# Design review: a minibinder for a Weeksellaceae Xre family regulator

The binder covered a mostly helical surface of its target, a DNA-binding Xre family transcriptional regulator from Weeksellaceae. Tyrosines and aliphatic side chains made up much of this patch, accompanied by serines, lysines and acidic residues.

Target sequence: MEILRIKEVAKLKGYSLEDISSKLGISYVALYKKLKTAKLDTLKEIAEILQCDIHELLEPGSQYAHFYDPKTEEWLGIRKR

Starting binder, 71 residues: SSPEEREREAAALIREIARRLGVEVPEEMVERMAREVDEILLDLIREIVEIPRATPAWMREMLAFLSGLAQ

In silico complex, binder last:
Amino acid sequence: MEILRIKEVAKLKGYSLEDISSKLGISYVALYKKLKTAKLDTLKEIAEILQCDIHELLEPGSQYAHFYDPKTEEWLGIRKR
Amino acid sequence: SSPEEREREAAALIREIARRLGVEVPEEMVERMAREVDEILLDLIREIVEIPRATPAWMREMLAFLSGLAQ
């Protein structure tokens, strides 16, 4: 199971992985390498690019889920199911 | 997705990239490349194929990278 949900969150925010690579100034292959061994600083940079909280980028454990406001689509946080 | 589903999709995307570049990649090599594709890499390969802005340079770089992984 992938621990990061960067593609999913980017899509929700109207961004592509190309937008992320462009903003970071790197190629797709370089982006893959960064995501493969993502450090917390890398996640912080990506969260800034996507204008989201760093916690939104993480897959929660099976007893937890991400919650979004159904009207505004605002991220409300991670909650126990 | 299952490892088998991921490998099948990766192989299909690799064949599409090769077709767009006009290069012949033997099926055995496509299969070896596809075995090296994890979920993160699959997302990037999908985007190369699905986004209209994808350029030959991006496709060539990705094929070269996959070829290196398949060695």

The binder's third helix lay against target K7, L17, Y28, Y32 and L35. The following loop reached target S16, E18 and D19, and the fourth helix covered the stretch from S27 to K33. All structures were predicted, and the changes in binding came from a computer's assessment of those interfaces, with nothing measured. Each candidate was a single swap in the reference, meaning the best design up to that point.

## 1. L41→V

Binder L41, in the third helix, rested against target Y32. Upon the swap to valine, the complex was predicted to form far less readily, and the starting design remained the reference.

The candidate could not be placed reliably on the target, so its contacts were unknown. Valine branches at its β-carbon, next to the backbone, which may have suited this helical position poorly.

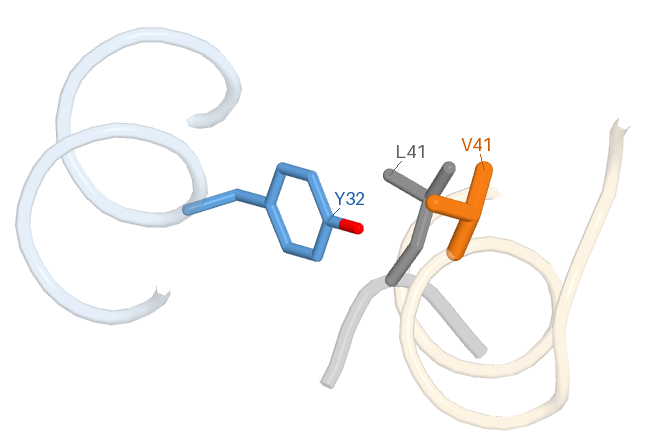
L41→V beside target Y32, with the old side chain in gray, the new one in orange and the target's residues in blue. Here and below, any dashes link polar atoms that lie close in one sampled model; the text goes by what most predictions agree on, which may be fewer bonds.

## 2. L44→P

Binder L44 sat in the third helix among target L17, Y28 and Y32. Where proline replaced it, modelled affinity fell steeply, and leucine stayed.

No trustworthy bound arrangement emerged. Proline lacks the backbone hydrogen-bond donor that a helix relies on, so it probably distorted the helix while also removing leucine's hydrophobic packing.

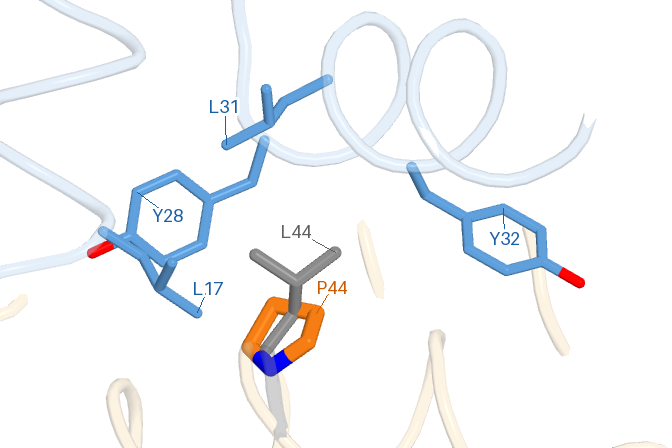
L44→P laid onto the earlier design's pose, with target L17, Y28, L31 and Y32.

## 3. R60→F

Binder R60, in the fourth helix, had no consistent contact with the target. Carrying phenylalanine there, the candidate was expected to bind about as well as the reference, and the swap was not kept.

Phenylalanine found no lasting partner either, which likely explained the indifference. Elsewhere, binder I51 came against target E18, and binder R53 lost its salt bridge to target D19.

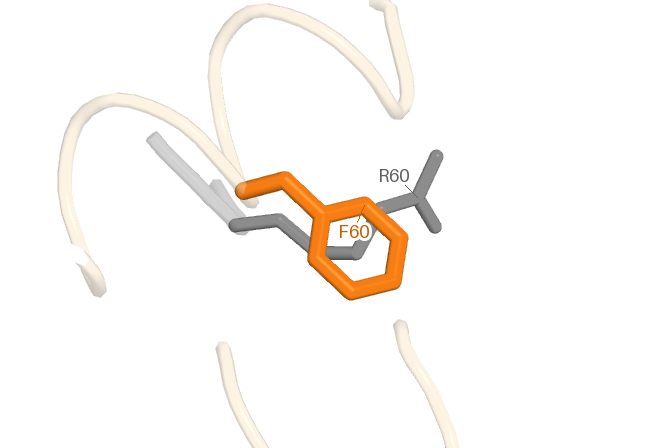
R60→F, with no target residue near enough to be drawn.

## 4. I48→M

Binder I48, in the third helix, leaned on target Y28. I'd call the swap to methionine a predicted winner for binding, and this candidate became the reference.

M48 still met Y28, while binder L44, I51 and W58 gained packing with target L31, E18 and S27, respectively. Binder E47 lost its contact with target S16 and its hydrogen bond to Y28, and binder R53 parted from target D19. Methionine's longer, flexible, nonpolar chain may have let the surrounding interface settle more comfortably.

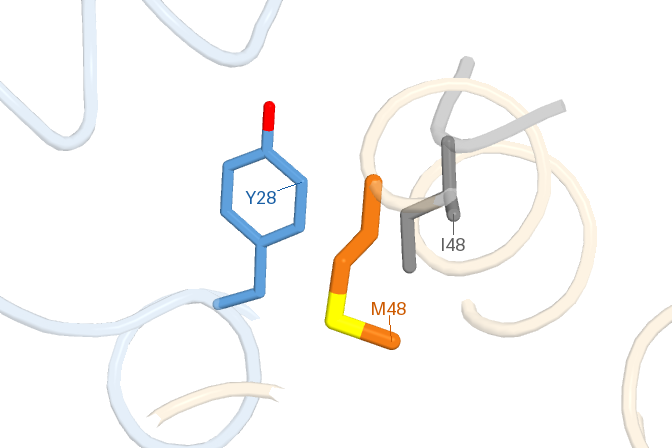
I48→M beside target Y28.

## 5. R46→E

Binder R46, in the third helix, held a positive charge close to that of target K7. Upon the swap to glutamate, the modelled complex formed about as readily, so the reference kept arginine.

E46 replaced the like-charge pairing with a salt bridge to K7. The contacts did not explain why this brought no advantage, although water may have screened both interactions.

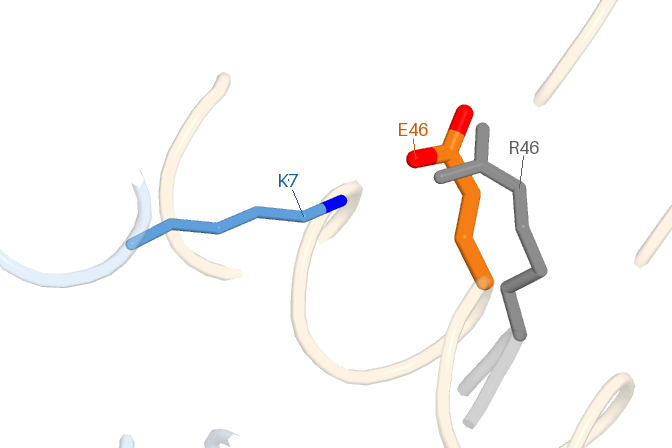
R46→E near target K7.

## 6. L41→I

In the reference, binder L41 still lay against target Y32. Where isoleucine took its place, predicted affinity dropped, and the swap was set aside.

I41 retained that contact. Binder E47 regained its hydrogen bond to target Y28, but binder L44 and I51 lost their packing with target L31 and E18. Isoleucine shares valine's β-branch, which again suggested trouble with bulk close to the backbone.

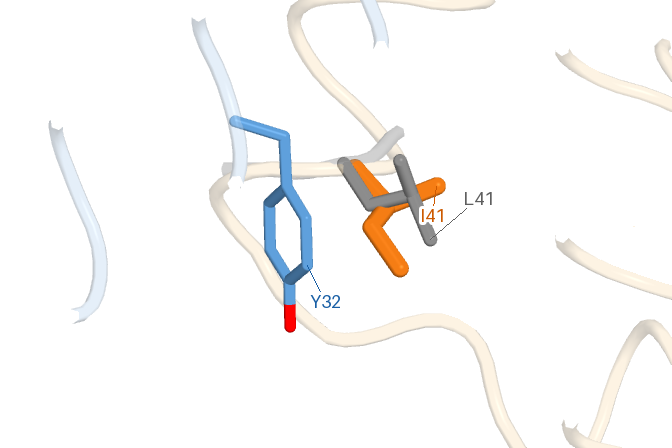
L41→I next to target Y32.

## 7. M62→F

Binder M62, in the fourth helix, rested on target V29. Carrying phenylalanine, the candidate was predicted to be a weaker binder than the reference, which stood unchanged.

F62 only grazed V29. Binder W58 traded its contact with target S27 for E18, and binder E47 recovered its S16 packing and Y28 hydrogen bond. The rigid ring probably fitted the space beside V29 less well than methionine.

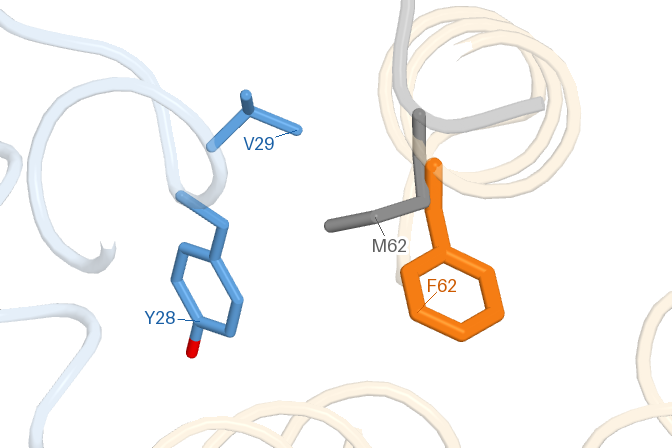
M62→F with target Y28 and V29.

## 8. I51→S

Binder I51, in the loop between the third and fourth helices, lay against target E18. On the computed result, I'd call serine a winner for binding. This candidate, which also carried M48, became the reference.

S51 formed a hydrogen bond to E18, while binder E47 stopped packing against target Y28. A small hydroxyl-bearing side chain plausibly suited the charged carboxylate better than a hydrocarbon did.

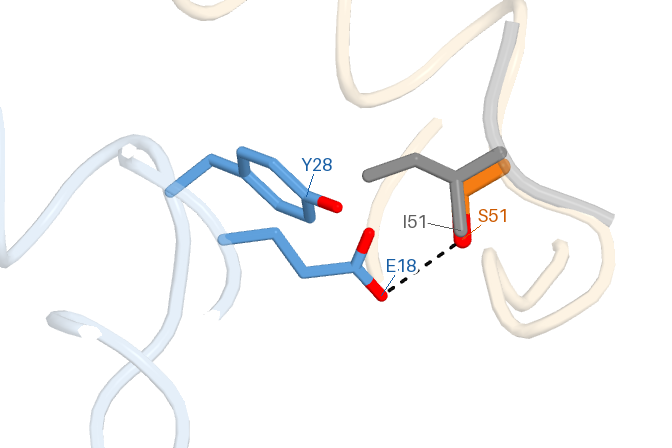
I51→S with target E18 and Y28.

## 9. M62→I

Binder M62 remained in contact with target V29 in the new reference. Upon the swap to isoleucine, the complex was expected to form less readily, and methionine was retained.

I62 made only glancing contact with target Y28 and V29. Together with the phenylalanine result, this suggested that hydrophobicity was not enough, and that methionine's reach and flexibility mattered.

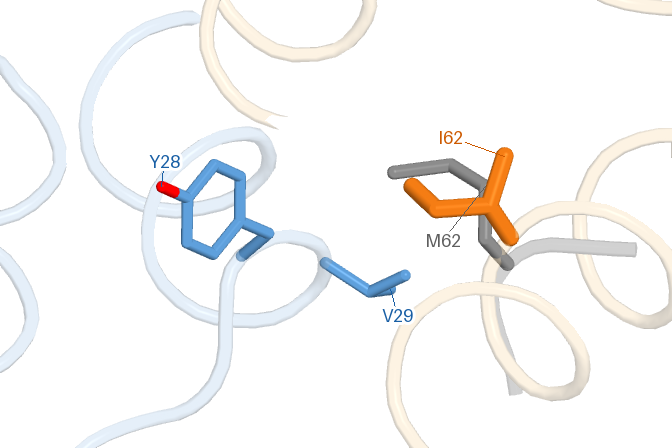
M62→I near target Y28 and V29.

## 10. E61→R

Binder E61, in the fourth helix, hydrogen-bonded to target S27 and lay against V29. Where arginine was substituted, computed affinity fell sharply, and the candidate was dropped.

R61 scarcely engaged either residue. Arginine could not accept a hydrogen bond as the carboxylate could, and losing that link along with the packing was the likely cost.

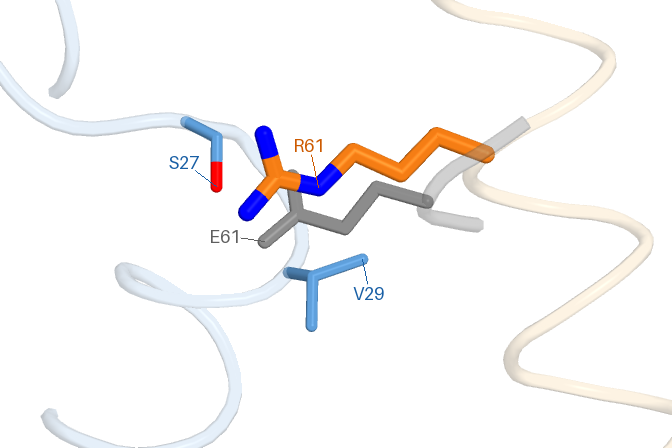
E61→R beside target S27 and V29.

## 11. R53→H

Binder R53, in the loop, formed a salt bridge with target E18. Carrying histidine, the candidate differed little from the reference in predicted binding, so arginine stayed.

H53 merely brushed E18. The salt bridge therefore seemed to add little, perhaps because binder S51 already offered E18 a polar partner.

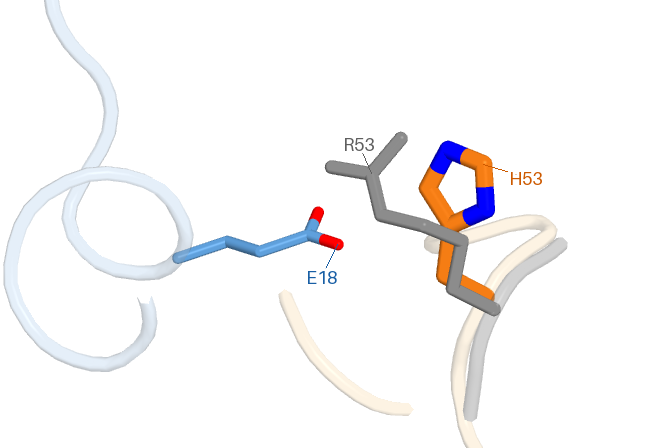
R53→H near target E18.

## 12. M48→K

Binder M48 lay against target Y28. I'd call lysine there a heavy loser for predicted binding, and the reference kept methionine.

K48 touched both Y28 and E18 and formed a salt bridge with the latter, while binder E47 regained its hydrogen bond to Y28. However, binder S51 and R53 lost their polar links to E18, and binder M62 left target V29. Lysine may have competed with the loop for E18, disrupting more than its salt bridge repaid.

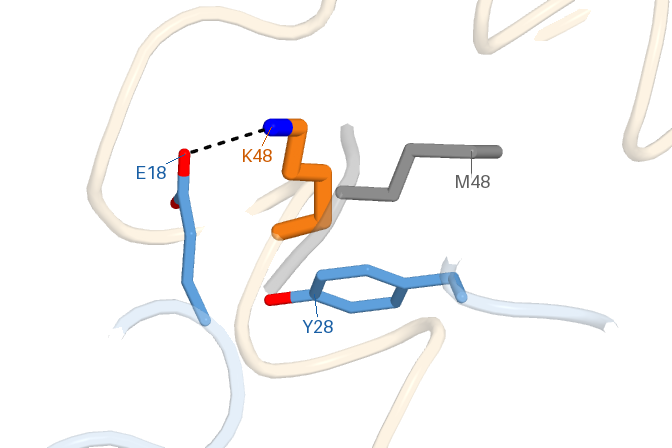
M48→K with target E18 and Y28.

## 13. L41→A

Binder L41, the leucine against target Y32, was shortened to alanine. Upon this swap, the complex was predicted to form about as readily, and the reference was unchanged.

Even alanine's methyl group reached Y32. Side-chain size thus appeared secondary here: leucine and alanine both favor helices, and both lack the β-branch of valine and isoleucine.

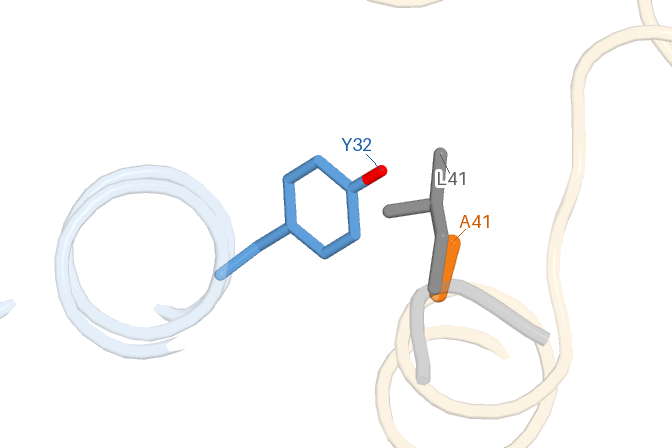
L41→A beside target Y32.

## 14. S51→F

Binder S51 hydrogen-bonded to target E18 from the loop. Where phenylalanine replaced it, modelled affinity declined, and serine was kept.

F51 lost the hydrogen bond and only skimmed target S16. Like the original isoleucine, it offered E18 no hydrogen-bonding group, which probably accounted for serine's advantage over both.

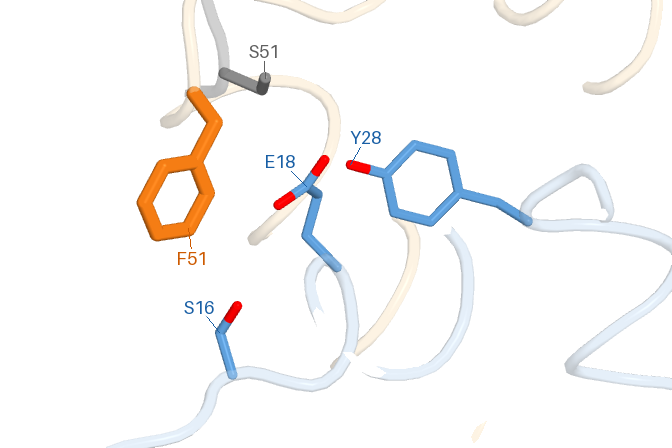
S51→F with target S16, E18 and Y28.

## 15. E61→Y

Binder E61 still joined a hydrogen bond to target S27 with packing against V29. Carrying tyrosine instead, the candidate was expected to be a far weaker binder than the reference, and it went no further.

Its placement was too uncertain for contacts to be read. Tyrosine can form hydrogen bonds, but its bulky, neutral side chain presumably could not reproduce glutamate's fit beside S27.

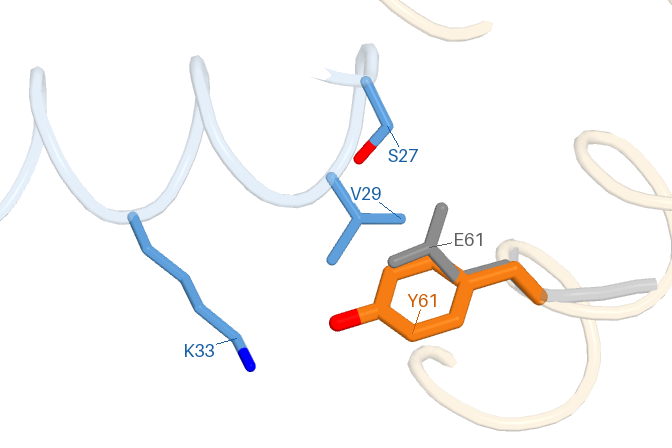
E61→Y laid onto the earlier design's pose, with target S27, V29 and K33.

## 16. M48→A

Binder M48, in contact with target Y28, was trimmed to alanine. I'd call this swap a predicted loser for binding, and methionine remained.

A48 still touched Y28, and binder E47 gained packing against the same tyrosine. A methyl group likely covered less of the ring than methionine had, consistent with a preference for a long, uncharged chain.

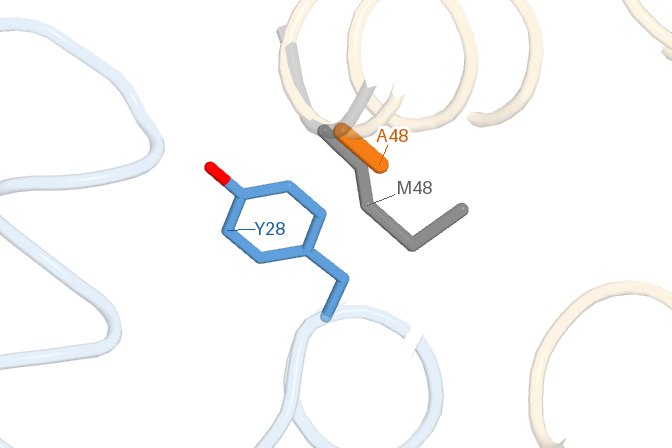
M48→A next to target Y28.

## 17. W58→E

Binder W58, in the fourth helix, rested against target S27 and Y28. Upon the swap to glutamate, the modelled complex formed more readily. The candidate became the reference, adding E58 to M48 and S51.

E58 kept contact with Y28 but not S27, and binder L44 lost its packing against Y28. These contacts did not explain the gain. Tryptophan may simply have been too bulky for the site.

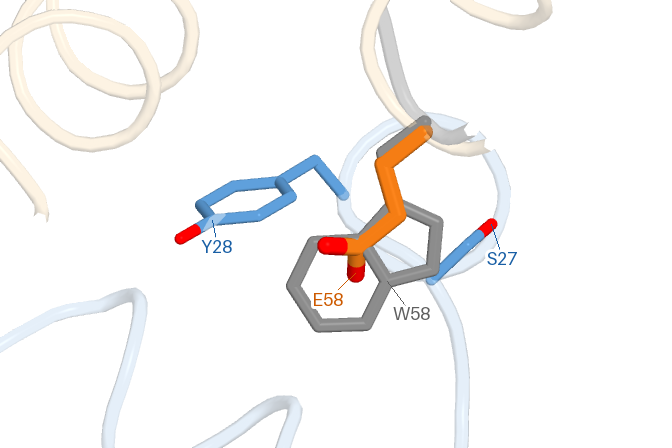
W58→E with target S27 and Y28.

## 18. F65→Y

Binder F65, in the fourth helix, nestled among target V29, Y32 and K33. Where tyrosine was substituted, predicted affinity was essentially preserved, and the reference kept phenylalanine.

Y65 met the same residues. The shared aromatic ring apparently did the packing, with little contribution from the added hydroxyl.

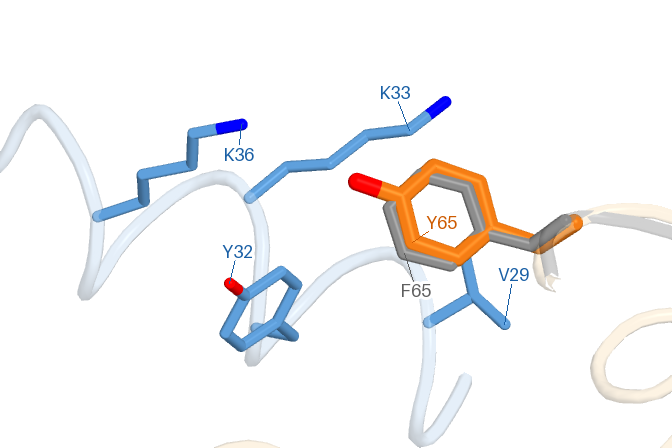
F65→Y among target V29, Y32, K33 and K36.

## What the target wanted from a binder

Candidate 17 was the best overall. It combined I48→M, I51→S and W58→E, had a confidently modelled interface, and was predicted to bind far better than the starting design.

Final binder: SSPEEREREAAALIREIARRLGVEVPEEMVERMAREVDEILLDLIREMVESPRATPAEMREMLAFLSGLAQ

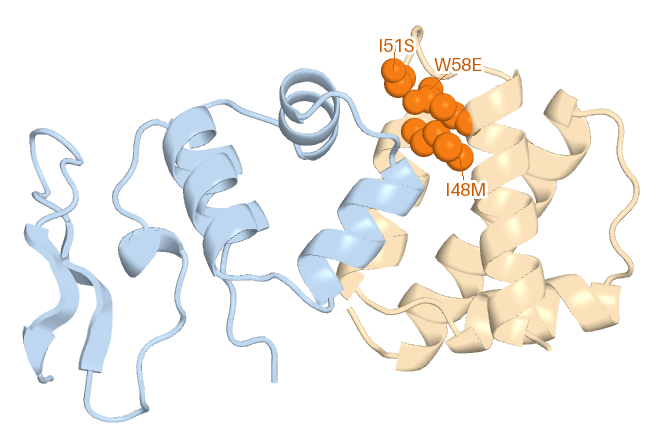
The whole final complex, with the target in pale blue, the binder in pale orange and the side chains from I48→M, I51→S and W58→E as orange spheres.

Binder D38, I40, L41, L44 and F65 gathered around target Y32. Binder D38 and D43 formed salt bridges with target K36 and K7, and binder E47 hydrogen-bonded to the backbone of target L17 and E18, though no swap tested these acidic residues.

The predictions favored flexible, nonpolar methionines at binder positions 48 and 62, against target Y28 and V29. They also favored serine at 51 for target E18, glutamate at 61 for target S27, and glutamate over tryptophan at 58. Position 41 accepted leucine or alanine, and 65 accepted phenylalanine or tyrosine. The swaps at 46, 53 and 60 mattered little, even when they made or broke a salt bridge.

The predictions weighed most heavily against valine at binder position 41, proline at 44, lysine at 48, and arginine or tyrosine at 61. They also disfavored isoleucine at 41, alanine at 48, bulky hydrophobic residues at 51, and phenylalanine or isoleucine at 62.